Interviewer: The target is a YCII-related domain-containing protein from Actinomycetota, possibly just one domain of it: MRYFFAVIANQQGEVLADHDEMTKIDAFNEKIEDAGQRVMAAGIASPDKAFTFDNRKGRNQRFSGQAINSEMFMAGFWVIEANNDTVAHALAAEASFACNRLIEVRPFLHQVINS

The starting binder is a nanobody, numbered sequentially along its chain: QVQLVESGGGLVQAGDSLRLSCAASGRTSSPYADGWFRQALGKEREFVAVINLFLGLIYYTDSVKGRFTISRDNAKNTVYLQMNSLKPEDTAVYYCARRTRSRGDGSAESGVYDYWGQGTQVTVSS

The two are predicted to dock like this:
Amino acid sequence: MRYFFAVIANQQGEVLADHDEMTKIDAFNEKIEDAGQRVMAAGIASPDKAFTFDNRKGRNQRFSGQAINSEMFMAGFWVIEANNDTVAHALAAEASFACNRLIEVRPFLHQVINS
Amino acid sequence: QVQLVESGGGLVQAGDSLRLSCAASGRTSSPYADGWFRQALGKEREFVAVINLFLGLIYYTDSVKGRFTISRDNAKNTVYLQMNSLKPEDTAVYYCARRTRSRGDGSAESGVYDYWGQGTQVTVSS
């Protein structure tokens, strides 16, 4: 099954890491890649680089910033392959410890079959 | 094949600033990290800075913290090193490097980088 791991940050920013944080994240990524669990991962820009487009019913509107009015935002993500929720939640706890950030875990609505 | 080309080196005085650029060309790969290394005359190559494109983390060697800033322009596939308050000790050939795999040692280790530029000389006179 595939899971989306949202890396959640706040406006304090956490772009600068120390050596220990970098090492933990690299080790976690190596572990999940070796286990075939790392489908994809990326960091994404903070909300100051975001644009929101609203063309629902042809409104043709856009504004700078994130669509969700919150102090928290998604700073990155993993797409994880895990057999079940128990495995996925254990990996999410490890990811949260490694990057020192909140991890929001959501299963994909439909199983993705890659052939 | 990815090709990395550094530019922006030169001769400057202590206290000056320089901005190095590293343009990546060729077949696009998904980089895991882009980094800067340097090699002073008679010394081994040493780590300077990395931007990890997984989660956008940035790490610097201690001697450059607060003076150097690494950044990336994804549209131009270019990584930069802004070097402020340069010291004679910063004199070296500067290399950019790209890591495409998450396996191996940490991103401060030169051995994990798959692609290297040819280097650009930075000379800081006292």
């Amino acid at each position: 099954m595939r899971y989306f791991f949202a890396v959640i940050a706040n406006q304090q920013g956490e772009v600068l890491a120390d050596h220990d944080e970098m090492t933990k994240i690299d080790a976690f990524n190596e572990k999940i890649e070796d286990a075939g669990q790392r489908v994809m991962a990326a960091g994404i820009a903070s909300p100051d680089k975001a644009f929101t487009f609203d063309n629902r019913k042809g409104r043709n509107q856009r504004f700078s910033g994130q669509a969700i009015n919150s102090e928290m935002f998604m700073a990155g993500f993993w797409v994880i392959e895990a057999n079940n929720d128990t495995v996925a939640h254990a990996l999410a706890a490890e990811a949260s410890f490694a990057c020192n950030r909140l991890i929001e875990v959501r299963p994909f609505l439909h199983q993705v079959i890659n052939s | 094949q990815v090709q990395l080309v550094e530019s922006g080196g030169g001769l400057v005085q202590a206290g000056d600033s320089l901005r190095l650029s590293c343009a990546a060309s060729g077949r696009t790969s998904s980089p895991y990290a882009d980094g800067w290394f340097r090699q002073a005359l008679g010394k081994e190559r040493e780590f300077v800075a990395v931007i990890n494109l997984f989660l956008g983390l940035i790490y610097y060697t201690d001697s450059v913290k607060g003076r150097f800033t690494i950044s990336r322009d994804n549209a131009k596939n270019t990584v930069y090193l802004q070097m402020n308050s340069l010291k004679p000790e910063d004199t070296a050939v500067y290399y950019c490097a790209r890591r495409t795999r998450s396996r191996g040692d940490g991103s401060a280790e030169s051995g994990v980088y798959d692609y290297w530029g040819q280097g650009t000389q930075v000379t800081v006179s006292s």

What is the site like?

Designer: It includes an acidic helical stretch from His19 to Asp34, strand residues such as Val15, Ala17, Ala41 and Trp78, and loop residues such as Glu14 and Arg38. Every structure and outcome here is computed, not measured. The starting binder has no reliable pose, so its contacts are unknown.

Interviewer: The first mutant has phenylalanine in place of Tyr32 in CDR1 and tyrosine in place of Phe54 in CDR2. Would the binder bind any differently?

Designer: Yes, more weakly, by prediction. Its pose is also uncertain, so contacts can't explain why.

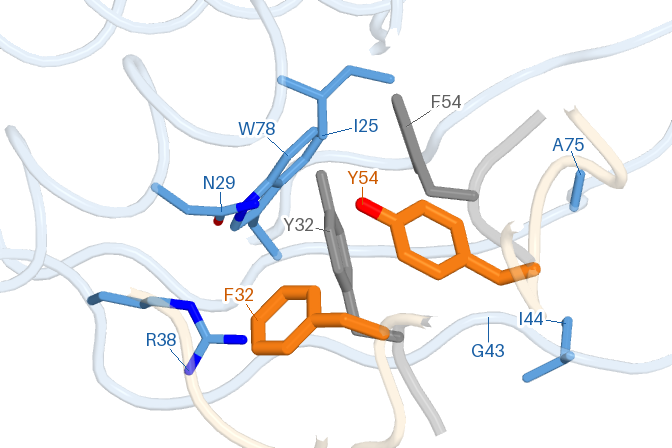
Phenylalanine in place of Tyr32 and tyrosine in place of Phe54 near target Asn29 and Trp78, with the old binder laid onto the new pose, old side chains gray, new ones orange and target residues blue. Throughout, dashed lines are the polar contacts of just the one model drawn; the text goes by what most predictions agree on, which may be fewer bonds.

Interviewer: Does arginine in place of Tyr32, with tyrosine in place of Gly106 in CDR3, weaken or strengthen the association?

Designer: Neither, in the model. There is still no dependable pose, and the starting binder remains the working design.

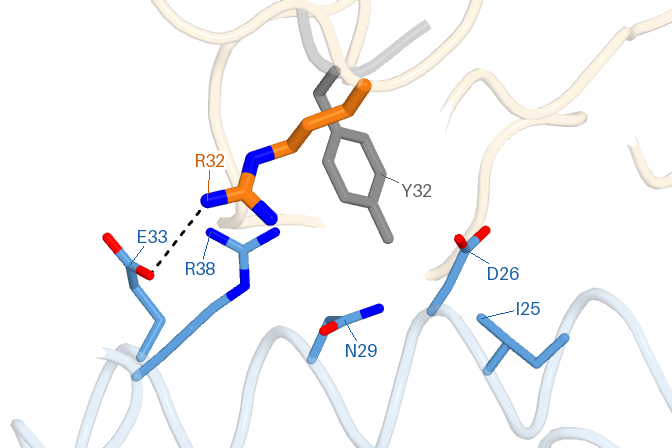
Arginine in place of Tyr32, with target Asp26, Asn29 and Arg38.

Interviewer: In CDR2, take histidine in place of Leu55, aspartate in place of Gly56, phenylalanine in place of Leu57 and glutamine in place of Ile58. What is the impact?

Designer: Negative, most likely. The loop becomes more polar, but without a trustworthy pose I can't blame any one edit.

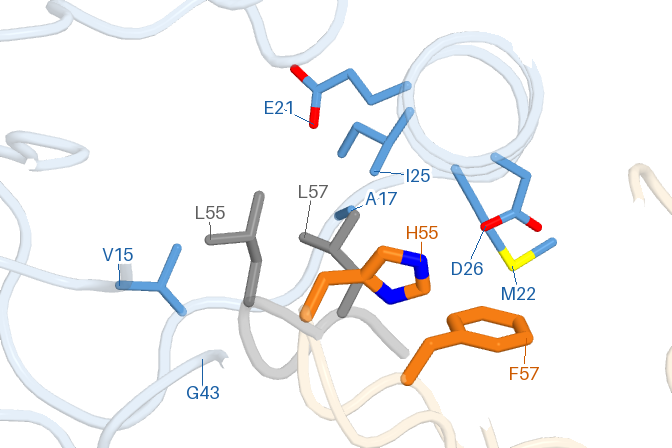
Histidine in place of Leu55 and phenylalanine in place of Leu57, with target Val15, Met22 and Ile25.

Interviewer: Does alanine in place of Ser102, in CDR3, reduce binding?

Designer: No, it is predicted to increase it, and this becomes the working design. A credible pose appears, with Ala102 against target Asn29. A plain methyl may sit against that helix more easily than a hydroxyl needing a partner.

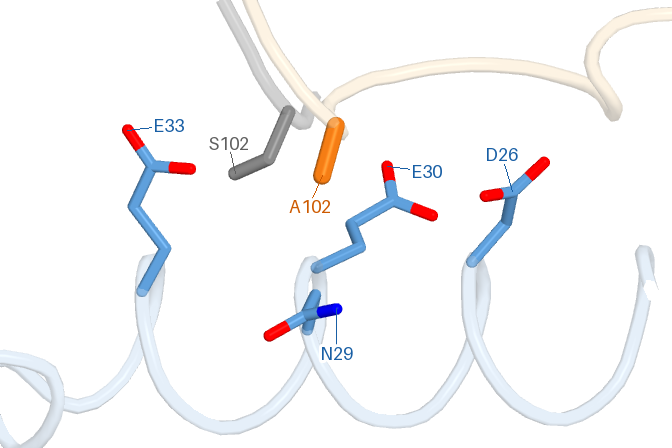
Alanine in place of Ser102, with target Asp26, Asn29 and Glu30.

Interviewer: Binder Asn52 rests on target Met22. Ile58 lies against target Glu14 and Leu16, with backbone hydrogen bonds to Val15 and Ala17. Would you expect serine in place of Asn52 and valine in place of Ile58 to help?

Designer: No, predicted engagement seems unaffected, so neither is kept. Ser52 only grazes Met22, while Val58 preserves isoleucine's contacts. The backbone pairing probably matters more than one methyl group.

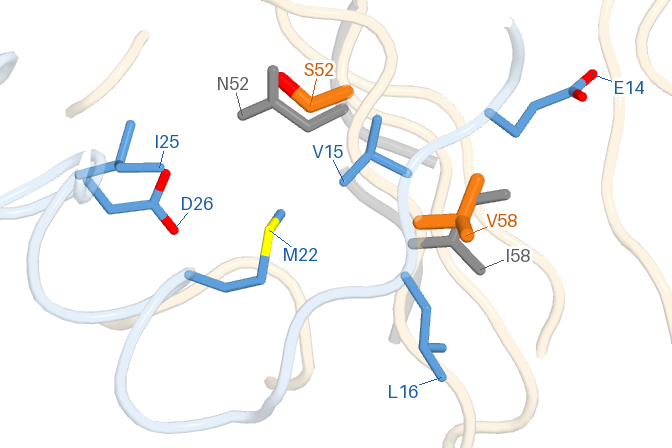
Serine in place of Asn52 and valine in place of Ile58, with target Glu14, Leu16 and Met22.

Interviewer: Binder Leu55 just brushes target Val7, Ala75, Gly76, Cys99 and Arg101. Does serine in place of Leu55 enhance binding?

Designer: No, it sharply reduces predicted binding, and the pose becomes unreliable. Light as its contacts look, leucine probably fills a largely nonpolar hollow that serine is too small and polar for.

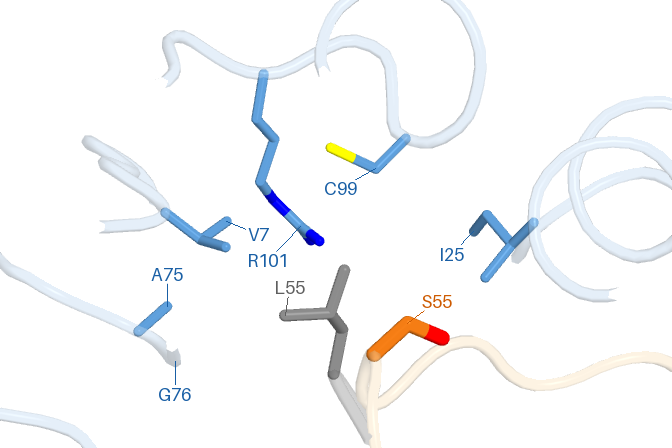
Serine in place of Leu55, with target Val7, Ala75 and Arg101.

Interviewer: Binder Phe54 sits on target Ala41, Ala42 and Trp78, and its backbone bonds to Gly43. Would tyrosine in place of Phe54, alone this time, change binding?

Designer: Yes, it should bind more weakly, and no clear pose survives. That nonpolar patch may have no room or partner for a hydroxyl, which would also fit the first mutant.

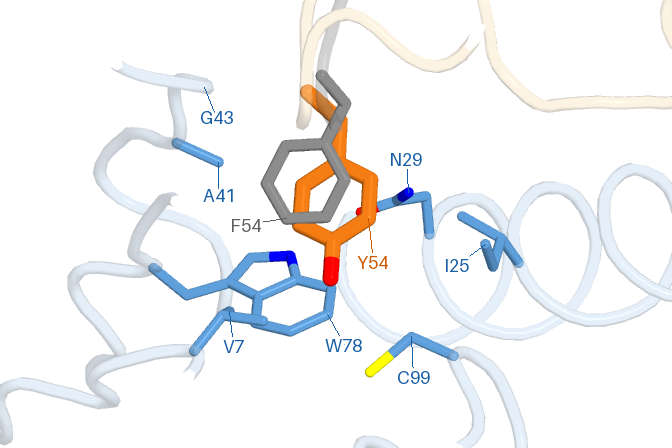
Tyrosine in place of Phe54, with target Ala41, Gly43 and Trp78.

Interviewer: Beside Ile58 and its backbone pairing, binder Tyr59 leans on target Asp18 and His19. Does tryptophan in place of Ile58, with phenylalanine in place of Tyr59, weaken or strengthen the association?

Designer: It greatly weakens it in the model, leaving the pose uncertain. Tryptophan could crowd the pairing, or the lost hydroxyl could matter; this mutant can't separate the two.

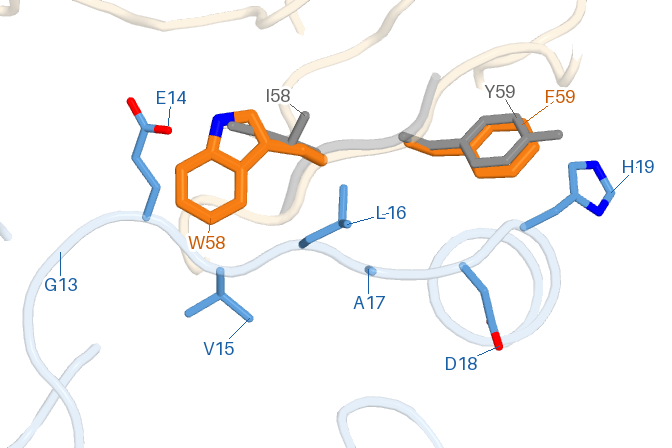
Tryptophan in place of Ile58 and phenylalanine in place of Tyr59, with target Glu14, Leu16 and His19.

Interviewer: How would you describe the impact of just glutamine in place of Tyr59?

Designer: Negative, most likely, again without a settled pose. A flexible amide probably can't replace the ring's broad surface against target Asp18 and His19.

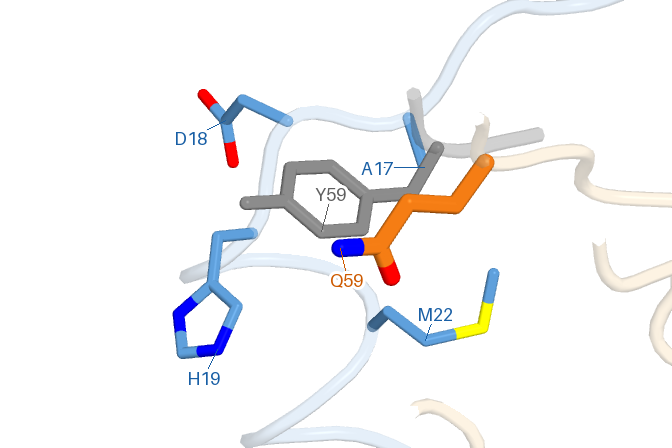
Glutamine in place of Tyr59, with target Asp18, His19 and Met22.

Interviewer: Back beside target Glu14 and Leu16, does lysine in place of Ile58 reduce binding?

Designer: No, predicted binding holds, though the working design stays as it is. Lys58 forms a salt bridge with Glu14 and keeps the backbone bond to Ala17, but loses the Leu16 contact and the Val15 bond. The gains and losses may cancel.

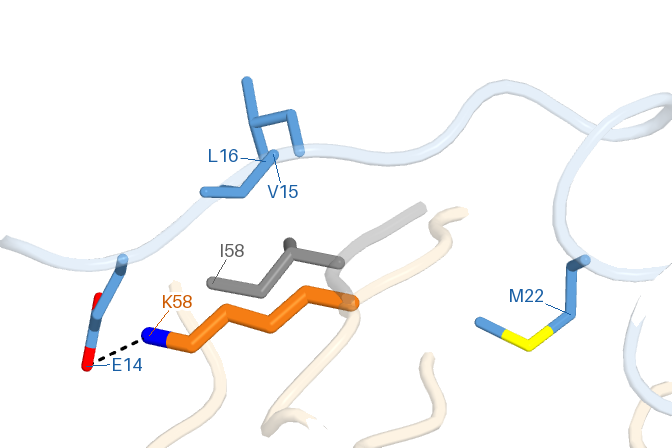
Lysine in place of Ile58, with target Glu14, Val15 and Leu16.

Interviewer: Binder Tyr32 touches and hydrogen-bonds to target Asp26 and Asn29, and Ala102 also meets Asn29. Would you expect lysine in place of Tyr32 and histidine in place of Ala102 to help?

Designer: No, the model shows little change, and neither is kept. Lys32 gives up tyrosine's contacts and sits near the like charge of target Arg38. His102 adds contact with Glu30, which may compensate.

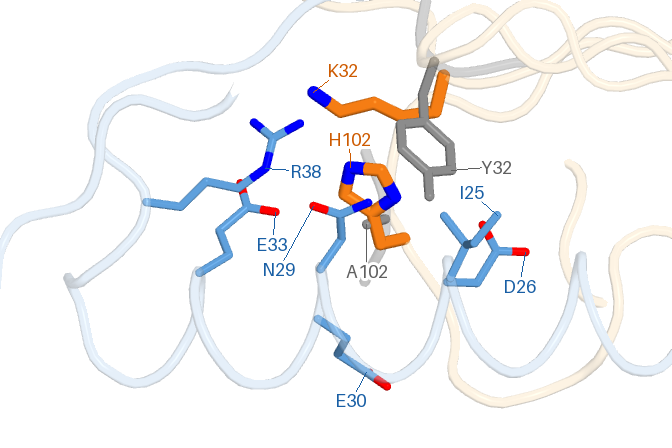
Lysine in place of Tyr32 and histidine in place of Ala102, with target Asn29, Glu30 and Arg38.

Interviewer: In CDR3, binder Arg99 forms a salt bridge with target Asp26, and Gly104's backbone bonds to Glu30. Take glutamine in place of Arg99 and arginine in place of Gly104, plus tryptophan in place of Tyr32 and arginine in place of Ile58. Is binding enhanced?

Designer: Yes, by prediction, and all four enter the working design. Arg104 keeps the backbone bond, lies against target Ala27 and Glu30, and adds a salt bridge to Glu30. Trp32 covers Ile25 and Asn29 and bonds to Asp26. Arg58 touches Glu14 and retains both backbone bonds, while Gln99 has no lasting contact. The added packing and charge pairing plausibly outweigh the lost bridge, but no edit can take sole credit.

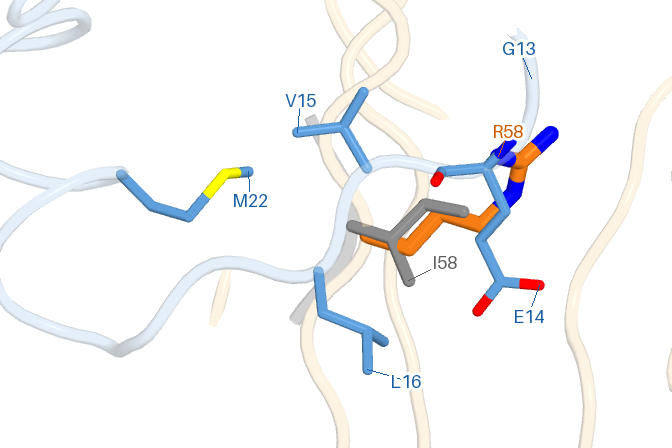
Arginine in place of Ile58, with target Glu14, Val15 and Leu16.

Interviewer: Binder Pro31, in CDR1, makes no consistent contact, and Asn52 still rests on target Met22. Does valine in place of Pro31, with isoleucine in place of Asn52, enhance binding?

Designer: Yes, the model says so, and both are carried forward. Val31 has no steady contact either. Ile52 lies on Met22, and binder Ser107 joins it, although Leu57 leaves target Ala17 and Met22, and Phe54 loses its bond to Gly43. A nonpolar partner may suit methionine better, but valine could also be reshaping CDR1.

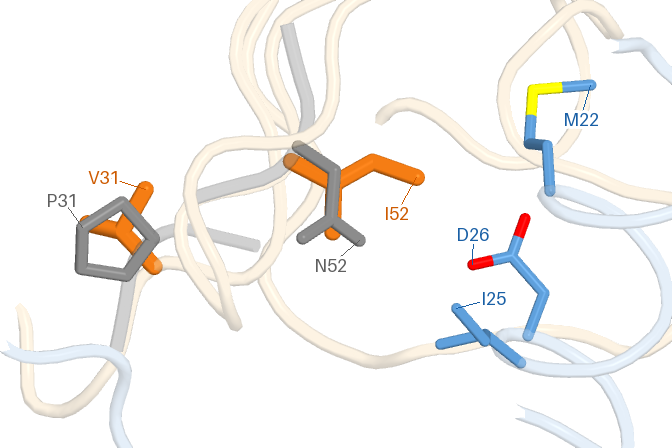
Valine in place of Pro31 and isoleucine in place of Asn52, with target Met22, Ile25 and Asp26.

Interviewer: Binder Leu57 now contacts target Val15 and Ile25, while Ala102 contacts Asp26 and Asn29. Does proline in place of both Leu57 and Ala102 weaken or strengthen the association?

Designer: It should weaken it severely. Pro57 shifts to target Ala17 and Met22, and Pro102 to Asn29 and Arg38. Binder Arg58 loses both backbone bonds. I suspect proline's rigid backbone disrupts that pairing, though either edit could contribute.

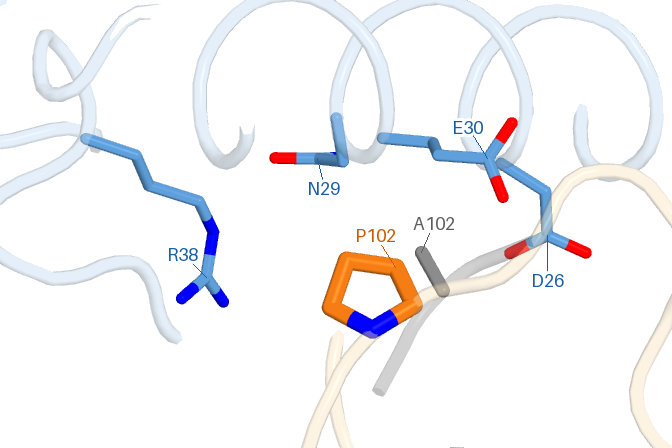
Proline in place of Ala102, with target Asp26, Asn29 and Arg38.

Interviewer: Binder Arg104 contacts target Ala27 and has that salt bridge to Glu30. What is the impact of tyrosine in place of Arg104?

Designer: Strongly negative, most likely. Tyr104 keeps the packing and backbone bond but can't form the salt bridge. Binder Arg58 gains one with target Glu14, apparently without making up for it. That suggests positive charge matters beside Glu30.

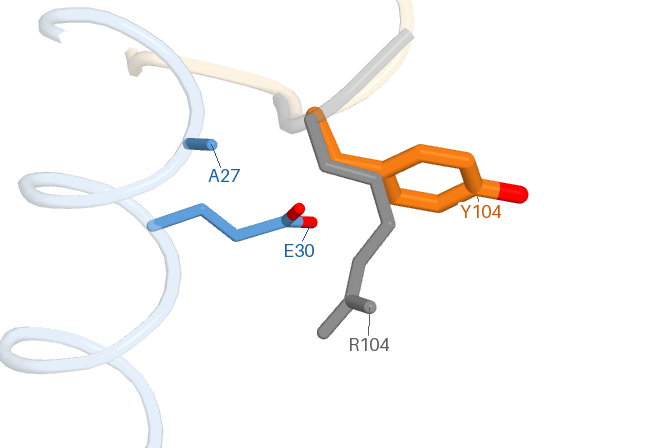
Tyrosine in place of Arg104, with target Ala27 and Glu30.

Interviewer: Binder Tyr59 now spans target Asp18, His19 and Met22. Does glutamate in place of Tyr59 reduce binding?

Designer: Yes, it is predicted to. Glu59 hydrogen-bonds to His19 and still touches Met22, but loses Asp18. As with glutamine, the missing ring is a likely cause, and negative charge may also be unwelcome near Asp18.

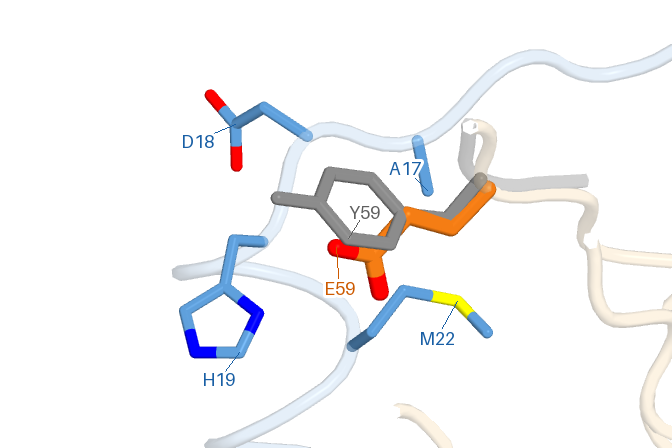
Glutamate in place of Tyr59, with target Asp18, His19 and Met22.

Interviewer: Binder Leu53 and Gly56 skim target Gly43 and Val15 respectively, near Leu57's packing and Arg58's backbone bonds. Would you expect help from phenylalanine in place of Leu53, isoleucine in place of both Gly56 and Leu57, and tyrosine in place of Arg58?

Designer: No, they should hinder engagement badly, and the pose becomes doubtful. Added bulk or the loss of a flexible glycine might distort CDR2, but the four edits can't be disentangled.

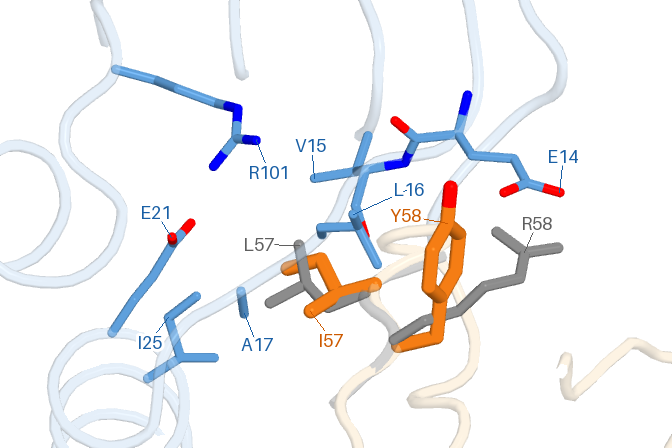
Isoleucine in place of Leu57 and tyrosine in place of Arg58, with the mutant laid onto the earlier design's pose near target Glu14, Val15 and Ile25.

Interviewer: Leu57 still lies on target Val15 and Ile25, and Arg104 on Ala27 and Glu30. Does arginine in place of Leu57, with lysine in place of Arg104, enhance binding?

Designer: No, predicted binding falls steeply. Arg57 gains a salt bridge with target Glu21, but leaves Val15 and approaches the like charge of target Arg101. Binder Arg58 loses its bond to Val15. Lys104, although positive, makes no salt bridge with Glu30. Either edit could be responsible.

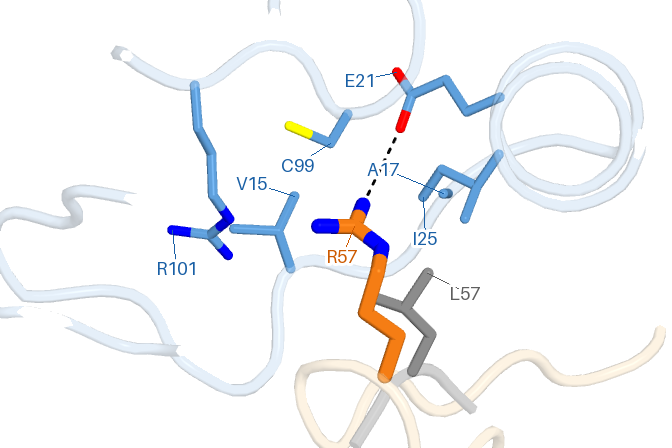
Arginine in place of Leu57, with target Val15, Glu21 and Arg101.

Interviewer: Which design comes out best overall?

Designer: The working design, carrying Val31, Trp32, Ile52, Arg58, Gln99, Ala102 and Arg104. It is predicted to bind far better than the start, with moderate confidence in its interface: QVQLVESGGGLVQAGDSLRLSCAASGRTSSVWADGWFRQALGKEREFVAVIILFLGLRYYTDSVKGRFTISRDNAKNTVYLQMNSLKPEDTAVYYCARQTRARRDGSAESGVYDYWGQGTQVTVSS

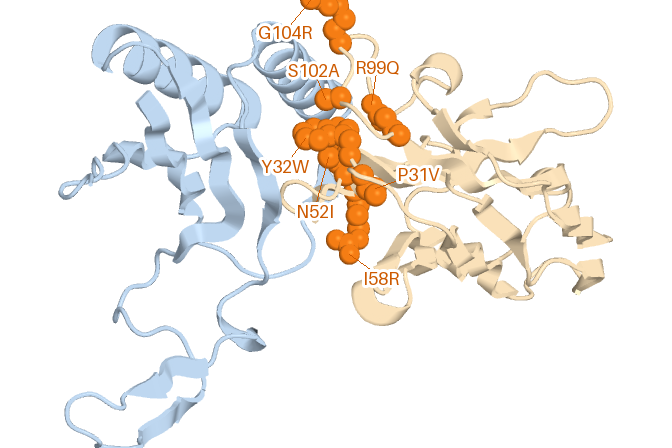
The whole final complex, with the target pale blue, the binder pale orange and side chains that differ from the start as orange spheres.

Interviewer: So what does this target want from a binder?

Designer: The predictions favor nonpolar side chains in CDR2: phenylalanine at 54 on target Ala41, Ala42 and Trp78, leucine at 55 by Val7 and Ala75, and leucine at 57 on Val15 and Ile25. Position 58 pairs its backbone with the target strand and accepts isoleucine, valine, lysine or arginine, while 59 prefers tyrosine against Asp18 and His19.

Along the acidic helix, they favor arginine at 104 for target Glu30 and alanine over serine at 102. The binder's own Arg101, never edited, forms salt bridges with target Glu33 and Asp34. Trp32 and Ile52 cover target Ile25 and Met22 respectively, though each is supported only in combination.

They argue against a hydroxyl on the ring at 54, serine at 55, and giving up the ring at 59 or the arginine at 104. Less certainly, because those edits come in groups, they disfavor proline or arginine at 57 and large aromatics at 58.